Mutating a nanobody against an Rpb5 domain protein

The surface this nanobody covers is a patchwork of helices, short stretches of strand and loops, with hydrophobic side chains set among polar and charged ones. It belongs to an RNA polymerase subunit H/Rpb5 C-terminal domain-containing protein from a viral metagenome.

Target sequence: MDSNNSYIKQLYTARNNIISYLKNNGYDCEEFDHFCIEEINIMKNTDELSFMVSNTLGEKCYIKYVIDESYKHNVLKKTNFPGIIYDIFVDPDKKVLGKKDTLLIITTNYSEDSMHQIIKSAWEIDNHFIVLFTLAHLQINILNHSYVPKHIKLTDDEKMEFLKTYNVNETQIPEISRFDPVARAICLKPNDVCKIIRYDKISFNNDYYRICVS

Starting nanobody: QVQLVESGGGLVQAGDSLRVSCAGSGFTGGLIYMGWFRQAPGKEREFVASIFFNGNTLYADSVRGRFTISRDNAESMMYLQMNSLKPEDTAVYYCAAEELVVTPGGTVKFVDYWGQGTQVTVSS

Computed backbone of the complex, before any changes:
Amino acid sequence: MDSNNSYIKQLYTARNNIISYLKNNGYDCEEFDHFCIEEINIMKNTDELSFMVSNTLGEKCYIKYVIDESYKHNVLKKTNFPGIIYDIFVDPDKKVLGKKDTLLIITTNYSEDSMHQIIKSAWEIDNHFIVLFTLAHLQINILNHSYVPKHIKLTDDEKMEFLKTYNVNETQIPEISRFDPVARAICLKPNDVCKIIRYDKISFNNDYYRICVS
Amino acid sequence: QVQLVESGGGLVQAGDSLRVSCAGSGFTGGLIYMGWFRQAPGKEREFVASIFFNGNTLYADSVRGRFTISRDNAESMMYLQMNSLKPEDTAVYYCAAEELVVTPGGTVKFVDYWGQGTQVTVSS
Repeated sequence: MDSNNSYIKQLYTARNNIISYLKNNGYDCEEFDHFCIEEINIMKNTDELSFMVSNTLGEKCYIKYVIDESYKHNVLKKTNFPGIIYDIFVDPDKKVLGKKDTLLIITTNYSEDSMHQIIKSAWEIDNHFIVLFTLAHLQINILNHSYVPKHIKLTDDEKMEFLKTYNVNETQIPEISRFDPVARAICLKPNDVCKIIRYDKISFNNDYYRICVS
Repeated sequence: QVQLVESGGGLVQAGDSLRVSCAGSGFTGGLIYMGWFRQAPGKEREFVASIFFNGNTLYADSVRGRFTISRDNAESMMYLQMNSLKPEDTAVYYCAAEELVVTPGGTVKFVDYWGQGTQVTVSS
């Protein structure tokens, strides 16, 4: 099997799935959607895969590819990740994102414990929101998977209405990790609430609420 | 409970071929991929090859063109055909899988599974 074709097919699938997630999250992806496999190959070879989208509130999501076709070593490491974050959120000459924006990194492989700790610290210390996927994670569209119930992120107003209606406080809501696959796909920040919809033709009382934690 | 059991390792000479197998059981239908990793003495575990639920395959540069991964979906078996073996291919080969698992509460996890490994030794 042609190994270059196999890697490009993985990039193509991952692109279509990340675009699907971005559209679900309200980002305008028109400029960056609908590329064919050959166009993706050209963009890979010219380092043009990374792109930025915005929603109607002007909030940005920067999709940055940190990938290595060889898969020999982790390309995203604790030695380079803090520098990437600094360049994108902080460096006065290079920064492109602010505190309401999202950095979404697509990589080939990574050390889960190390990278998640850096992501937690970026949020806890500086309110820099980062979501991380591998190409493998993006070979499946988890939001359209038949096993996966729909998760809907509540707006701040919807969250406040939920707390009032059910007479609960945030500490009484069962938790969802920000690193859960669906939490990543819908970009839940710590303290966001999502509703999990479990359809029952007899009853709709299977709705579940979860609060996002680090 | 998912279990992965490797077989088919052994001692061969440089230039030989060898086929290793992985029997998987206990999958819930959320399989993302199965694959092979290897670890030589004193080195970090490295990716070798993977095959995804949709049949797409991926290979590390060091094995591309020499190794072929395949999967029998009906039997939950995965194979790695290793041709033109070199001494640097000597390692313990681990079967791996990742599955999308839905909890009773409706949340979703990526869950990784690993086999115990099978030794492949390539003498010069």

All structures and binding changes here are computed, and none is confirmed by measurement. Numbering runs sequentially along each chain, without an antibody scheme, and residues are the nanobody's unless marked as the target's. Each variant is compared with the parent sequence, the best design so far.

Q: K109 in CDR3 forms a salt bridge with target D180. Does K109→L bring about stronger predicted binding?

A: No, predicted binding weakens sharply. No reliable pose emerges, possibly because a positive charge is needed near this acidic residue.

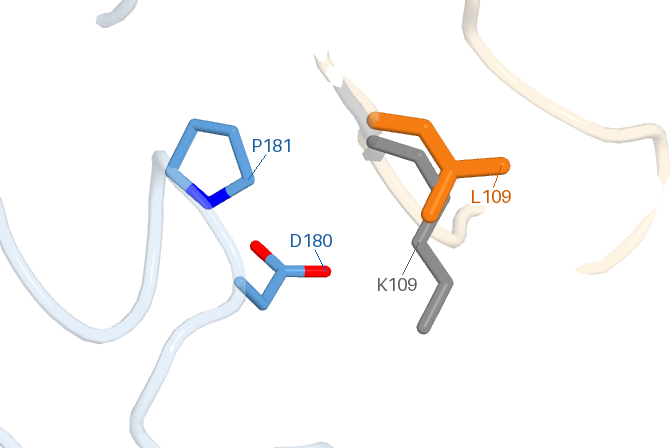
K109→L near target D180 and P181, with the old side chain gray, the new one orange and target residues blue. Each close-up shows one of several predicted models, with close polar atoms joined by dashes; the text goes by what most predictions agree on, which may be fewer bonds.

Q: The backbone of P104 in CDR3 hydrogen-bonds to target R198. True or false: P104→V strengthens predicted binding.

A: False; predicted binding is essentially unchanged, and proline stays. Valine only grazes target R198 and R210, suggesting that the hydrogen bond is dispensable.

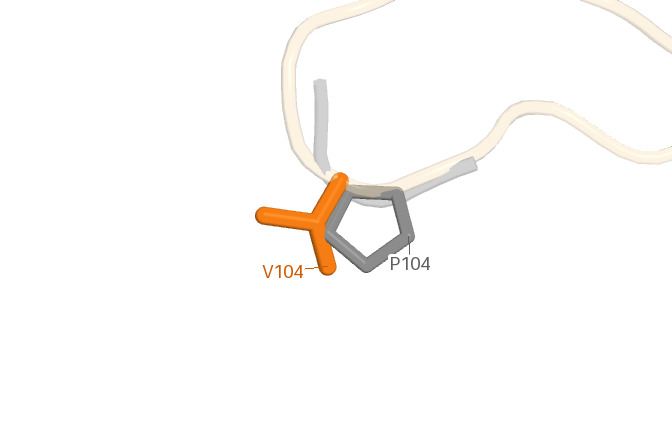
P104→V, with no target residue close enough to draw.

Q: In CDR3, G106 skims target P149, H151, I196 and R198, K109 pairs with target D180, and D112 has no steady contact. Is G106→F/K109→R/D112→L an improvement?

A: Yes, a predicted improvement, and it becomes the parent sequence. F106 lies against target P149, I196, R198 and Y208. R109 loses the salt bridge and just brushes target P181, while L112 finds no lasting partner. Elsewhere, E98 gains a hydrogen bond to target H137, and the V108 backbone gains one to target D180. The added ring may help, but no single mutation can be credited.

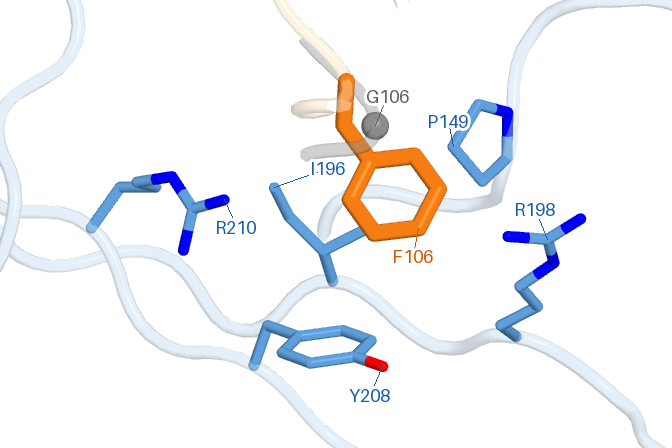
G106→F with target P149, I196, R198, Y208 and R210.

Q: L58 in CDR2 contacts target S6, Y7, Q10 and Y71, F106 covers the patch around target I196, and R109 brushes target P181. Could L58→S/F106→L/R109→N boost predicted affinity?

A: No, predicted binding falls steeply, with no dependable pose. Lost packing and lost charge are both plausible causes.

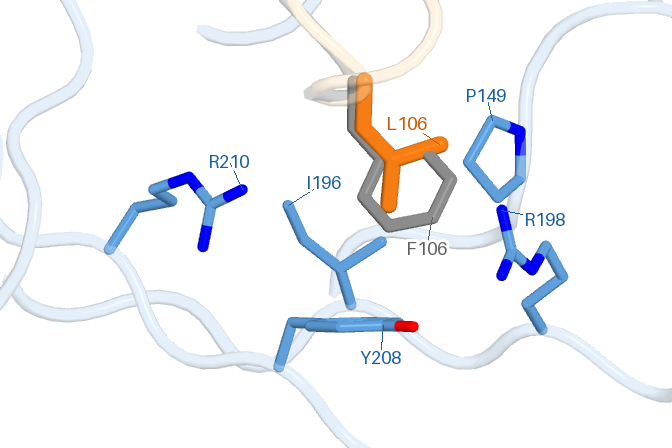
F106→L with target P149, I196, R198, Y208 and R210.

Q: F110 in CDR3 nestles among target F133, H137, I142, P181 and R184. How would F110→L change the interaction?

A: It is predicted to weaken it greatly. The nanobody cannot be placed with confidence, perhaps because leucine underfills a site suited to a broad ring.

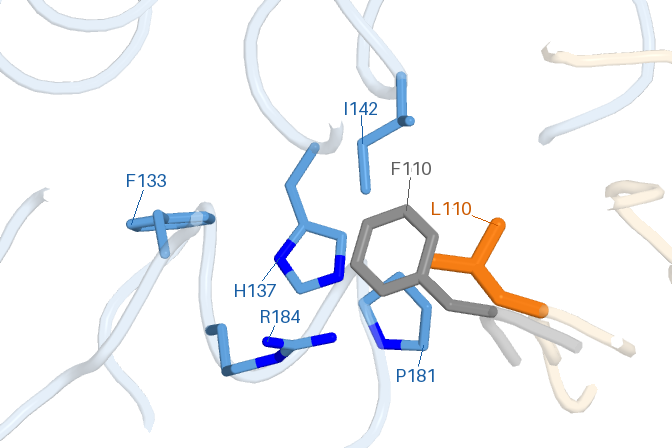
F110→L with target F133, H137, I142, P181 and R184.

Q: F52 in CDR2 rests on target Q10, A136 and Q139. Does F52→L enhance predicted binding?

A: No, it reduces predicted binding markedly. Leucine keeps both glutamines but loses target A136, which I32 now touches. The ring's reach seems hard to replace.

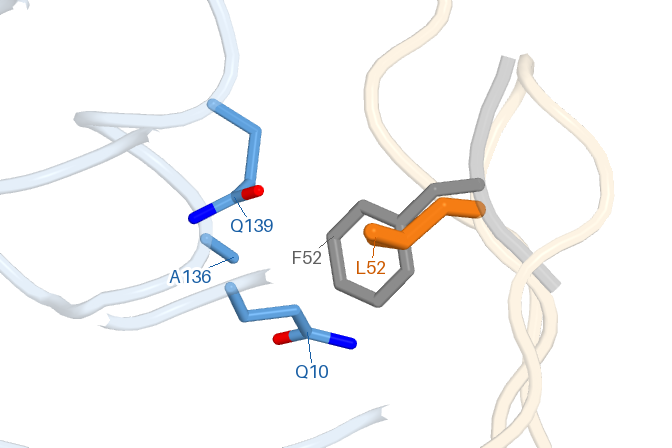
F52→L with target Q10, A136 and Q139.

Q: G29 in CDR1 grazes target Y147. V108 contacts target P181 and V182 and bonds through its backbone to target D180, while R109 brushes target P181. Does G29→M/V108→N/R109→M bring about stronger predicted binding?

A: No, modelled binding is far weaker. M29 settles against target Y147 and N108 adds a hydrogen bond to target D180, but the pose shifts, parting L100 from target H145 and F110 from target I142. These losses, or the missing charge, may outweigh the gains.

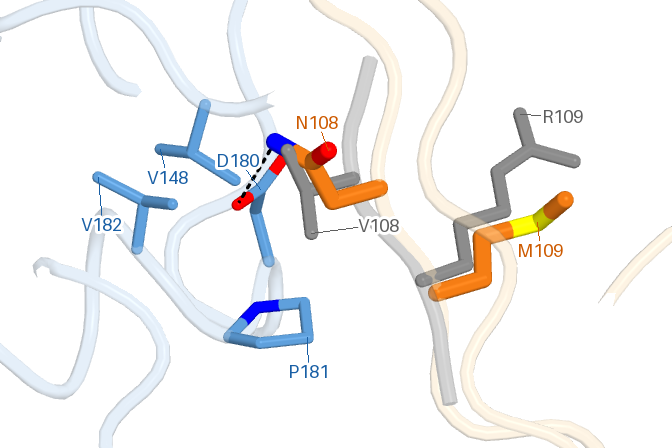
V108→N/R109→M with target V148, D180, P181 and V182.

Q: F110 occupies the site lined by target F133, H137, I142, P181 and R184. True or false: F110→M strengthens predicted binding.

A: False; predicted binding gets much weaker, and the pose is uncertain. Methionine fares like leucine, so hydrophobicity without the ring appears insufficient.

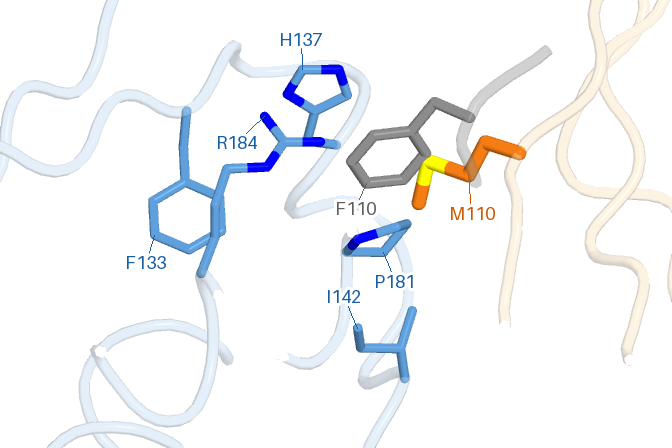
F110→M with target F133, H137, I142, P181 and R184.

Q: I32 in CDR1 leans on target I140. Is I32→D an improvement over the parent sequence?

A: No, it is a large predicted step backward, without a trustworthy pose. A carboxylate probably pays dearly for shedding water beside a hydrophobic side chain.

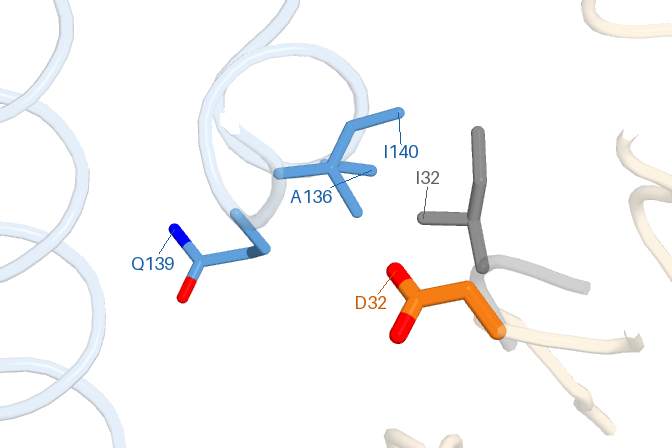
I32→D laid onto the earlier design's pose, with target A136, Q139 and I140.

Q: L58 sits against target S6, Y7, Q10 and Y71. Could L58→N boost predicted affinity?

A: No, it is expected to reduce binding. Asparagine touches and hydrogen-bonds to target Y71 but lets go of the helix residues, so leucine's wider packing seems worth more.

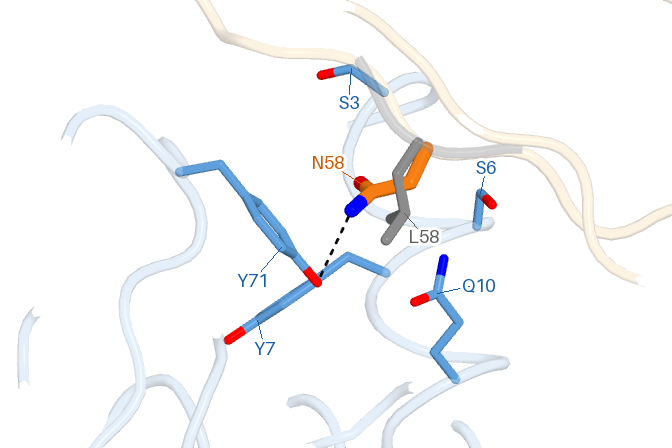
L58→N with target S3, S6, Y7, Q10 and Y71.

Q: Y59 in CDR2 scarcely reaches target S3. How would Y59→R change the interaction?

A: It is predicted to change little, and tyrosine stays. Arginine makes the same glancing contact, as befits a position at the rim.

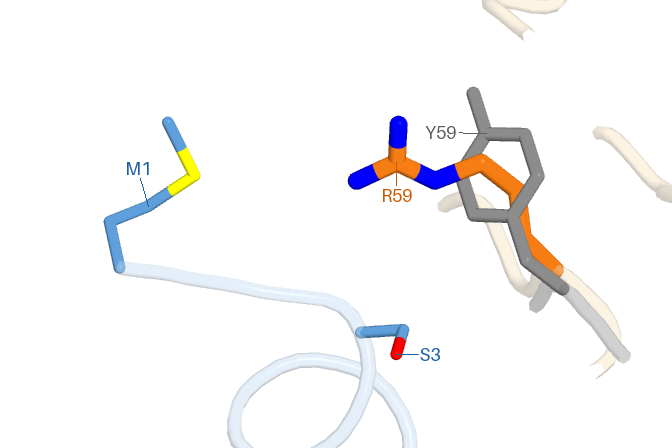
Y59→R with target M1 and S3.

Q: R109 makes only light contact with target P181. Does R109→P enhance predicted binding?

A: No, computed binding drops severely, and no convincing pose is found. Proline removes the charge and restricts the backbone, either of which could unsettle CDR3.

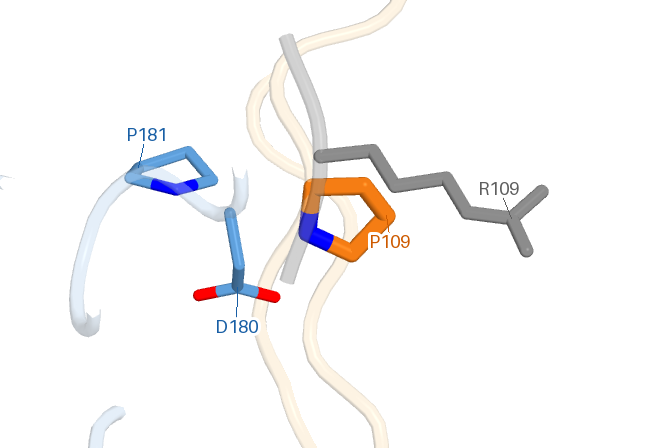
R109→P with target D180 and P181.

Q: T107 in CDR3 grazes target D180. Does T107→S bring about stronger predicted binding?

A: No; predicted binding roughly matches the parent sequence, which is retained. Serine grazes the same residue, so threonine's methyl group seems to add little here.

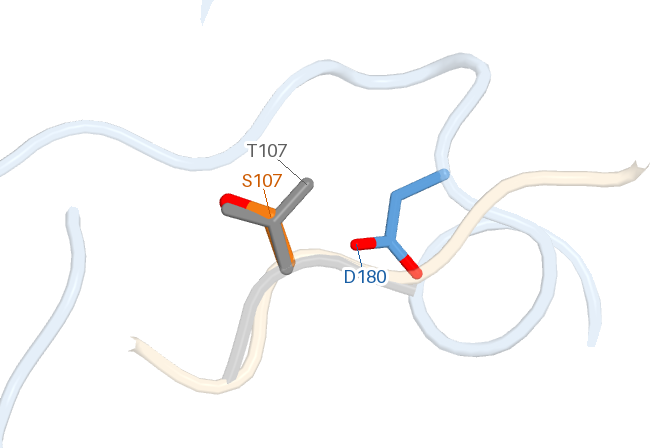
T107→S with target D180.

Q: F106 covers target P149, I196, R198 and Y208. True or false: F106→L alone strengthens predicted binding.

A: False; predicted binding is about level, and phenylalanine stays. Leucine keeps all these partners except target P149, which apparently suffices. The earlier loss with L58→S/F106→L/R109→N therefore more likely involves its other mutations.

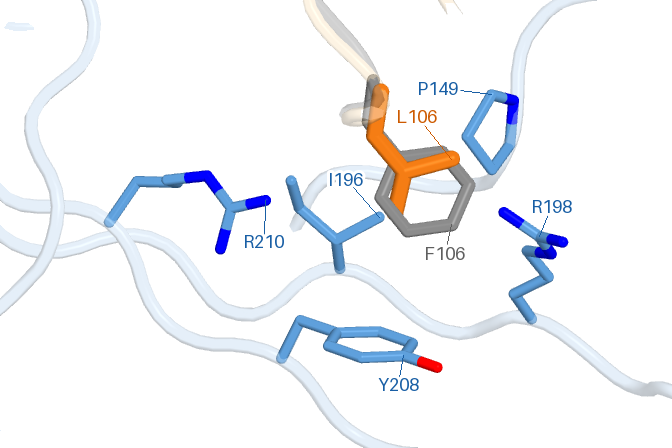
F106→L with target P149, I196, R198, Y208 and R210.

Q: F53 in CDR2 rests on target I140. Is F53→Y an improvement?

A: No, it is predicted to be on par and is not kept. Tyrosine contacts target Q139 and I140 and hydrogen-bonds to the backbone of the former, perhaps merely replacing a bond to water.

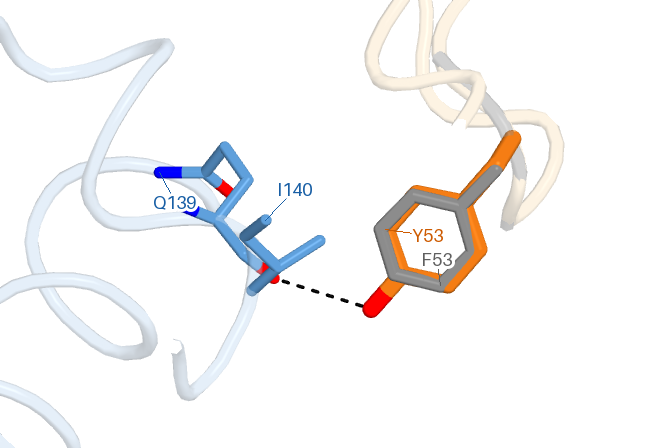
F53→Y with target Q139 and I140.

Q: N54 in CDR2 has no persistent contact with the target. Could N54→T boost predicted affinity?

A: Yes, it boosts predicted binding, and this variant becomes the parent sequence. Threonine has no steady partner either, so the contacts do not explain the gain.

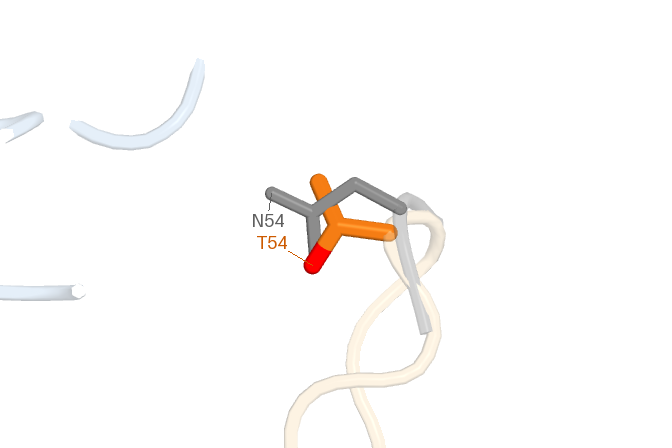
N54→T, with no target residue close enough to draw.

Q: V108 lies against target P181 and V182, its backbone bonded to target D180. How would V108→S change the interaction?

A: It is predicted to strengthen it, and the mutation is carried forward. Serine gives up target V182, keeps the other contacts and adds a side-chain hydrogen bond to target D180. The T28 backbone also regains a bond to target Y147. A small hydroxyl probably suits the carboxylate. Asparagine bonded there too, but it is bulkier and came with other mutations.

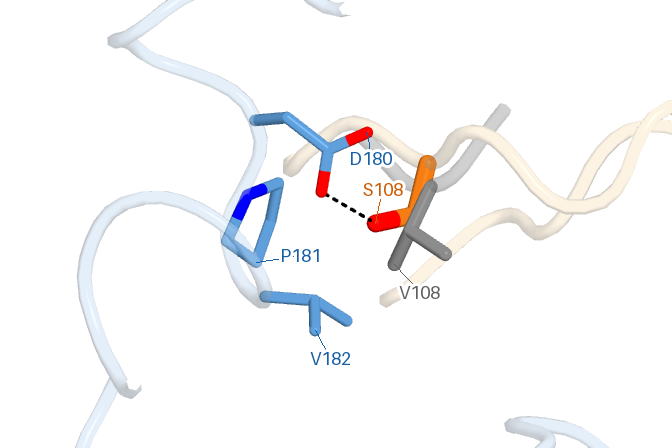
V108→S with target D180, P181 and V182.

Q: F106 now contacts target P149, I196 and R198, T107 meets target I176, and S108 engages target D180 and P181. Does F106→Y/T107→S/S108→A enhance predicted binding?

A: No, it reduces predicted binding. Y106 adds a hydrogen bond to target R198, but S107 leaves target I176 and A108 lacks the side-chain bond to target D180. That missing hydroxyl is a plausible cause, though it is not isolated.

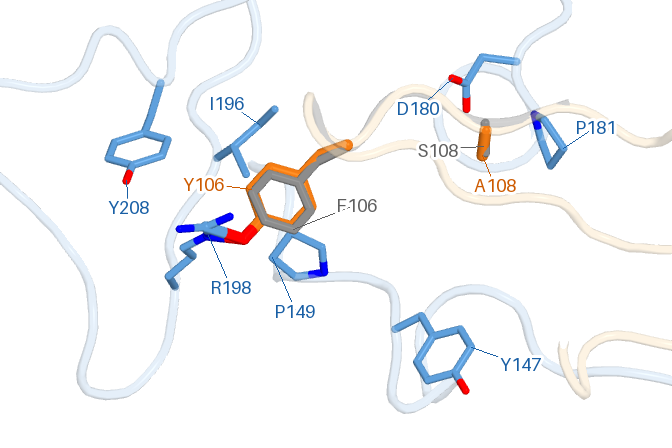
F106→Y/S108→A with target residues including P149, D180, P181, I196 and R198.

The best design overall carries N54→T/G106→F/V108→S/K109→R/D112→L. It is predicted to bind far better than the start, with a confidently modelled interface.

Final sequence: QVQLVESGGGLVQAGDSLRVSCAGSGFTGGLIYMGWFRQAPGKEREFVASIFFTGNTLYADSVRGRFTISRDNAESMMYLQMNSLKPEDTAVYYCAAEELVVTPGFTSRFVLYWGQGTQVTVSS

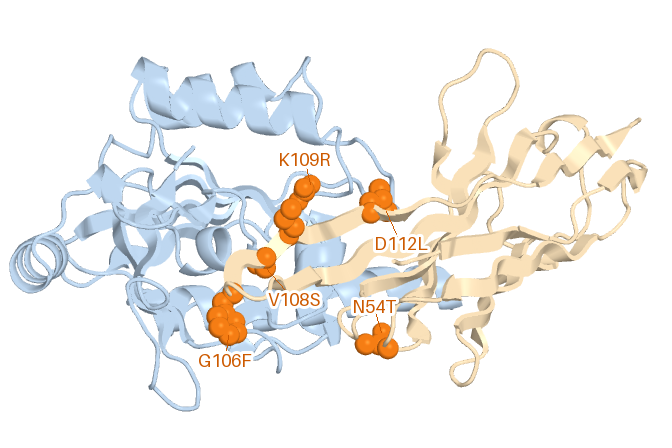
The final complex, with the target pale blue, the nanobody pale orange and side chains that differ from the start as orange spheres.

The predictions favor an interface carried by aromatic and hydrophobic side chains. That means phenylalanine at 110 for the site around target H137 and P181, phenylalanine at 52 over target A136, isoleucine at 32 against target I140, and leucine at 58 by target Y7 and Y71. They also favor serine at 108 to bond with target D180 and, apparently, a positive residue at 109, even without a salt bridge. Phenylalanine or leucine serves at 106, and threonine is preferred at 54 for reasons unclear.

Positions 53, 59, 104 and 107 tolerate the single mutations tried. The predictions argue against replacing the rings at 52 and 110 with nonaromatic side chains, putting an acid at 32 or a neutral residue at 109, and trading the packing at 58 for a hydrogen bond.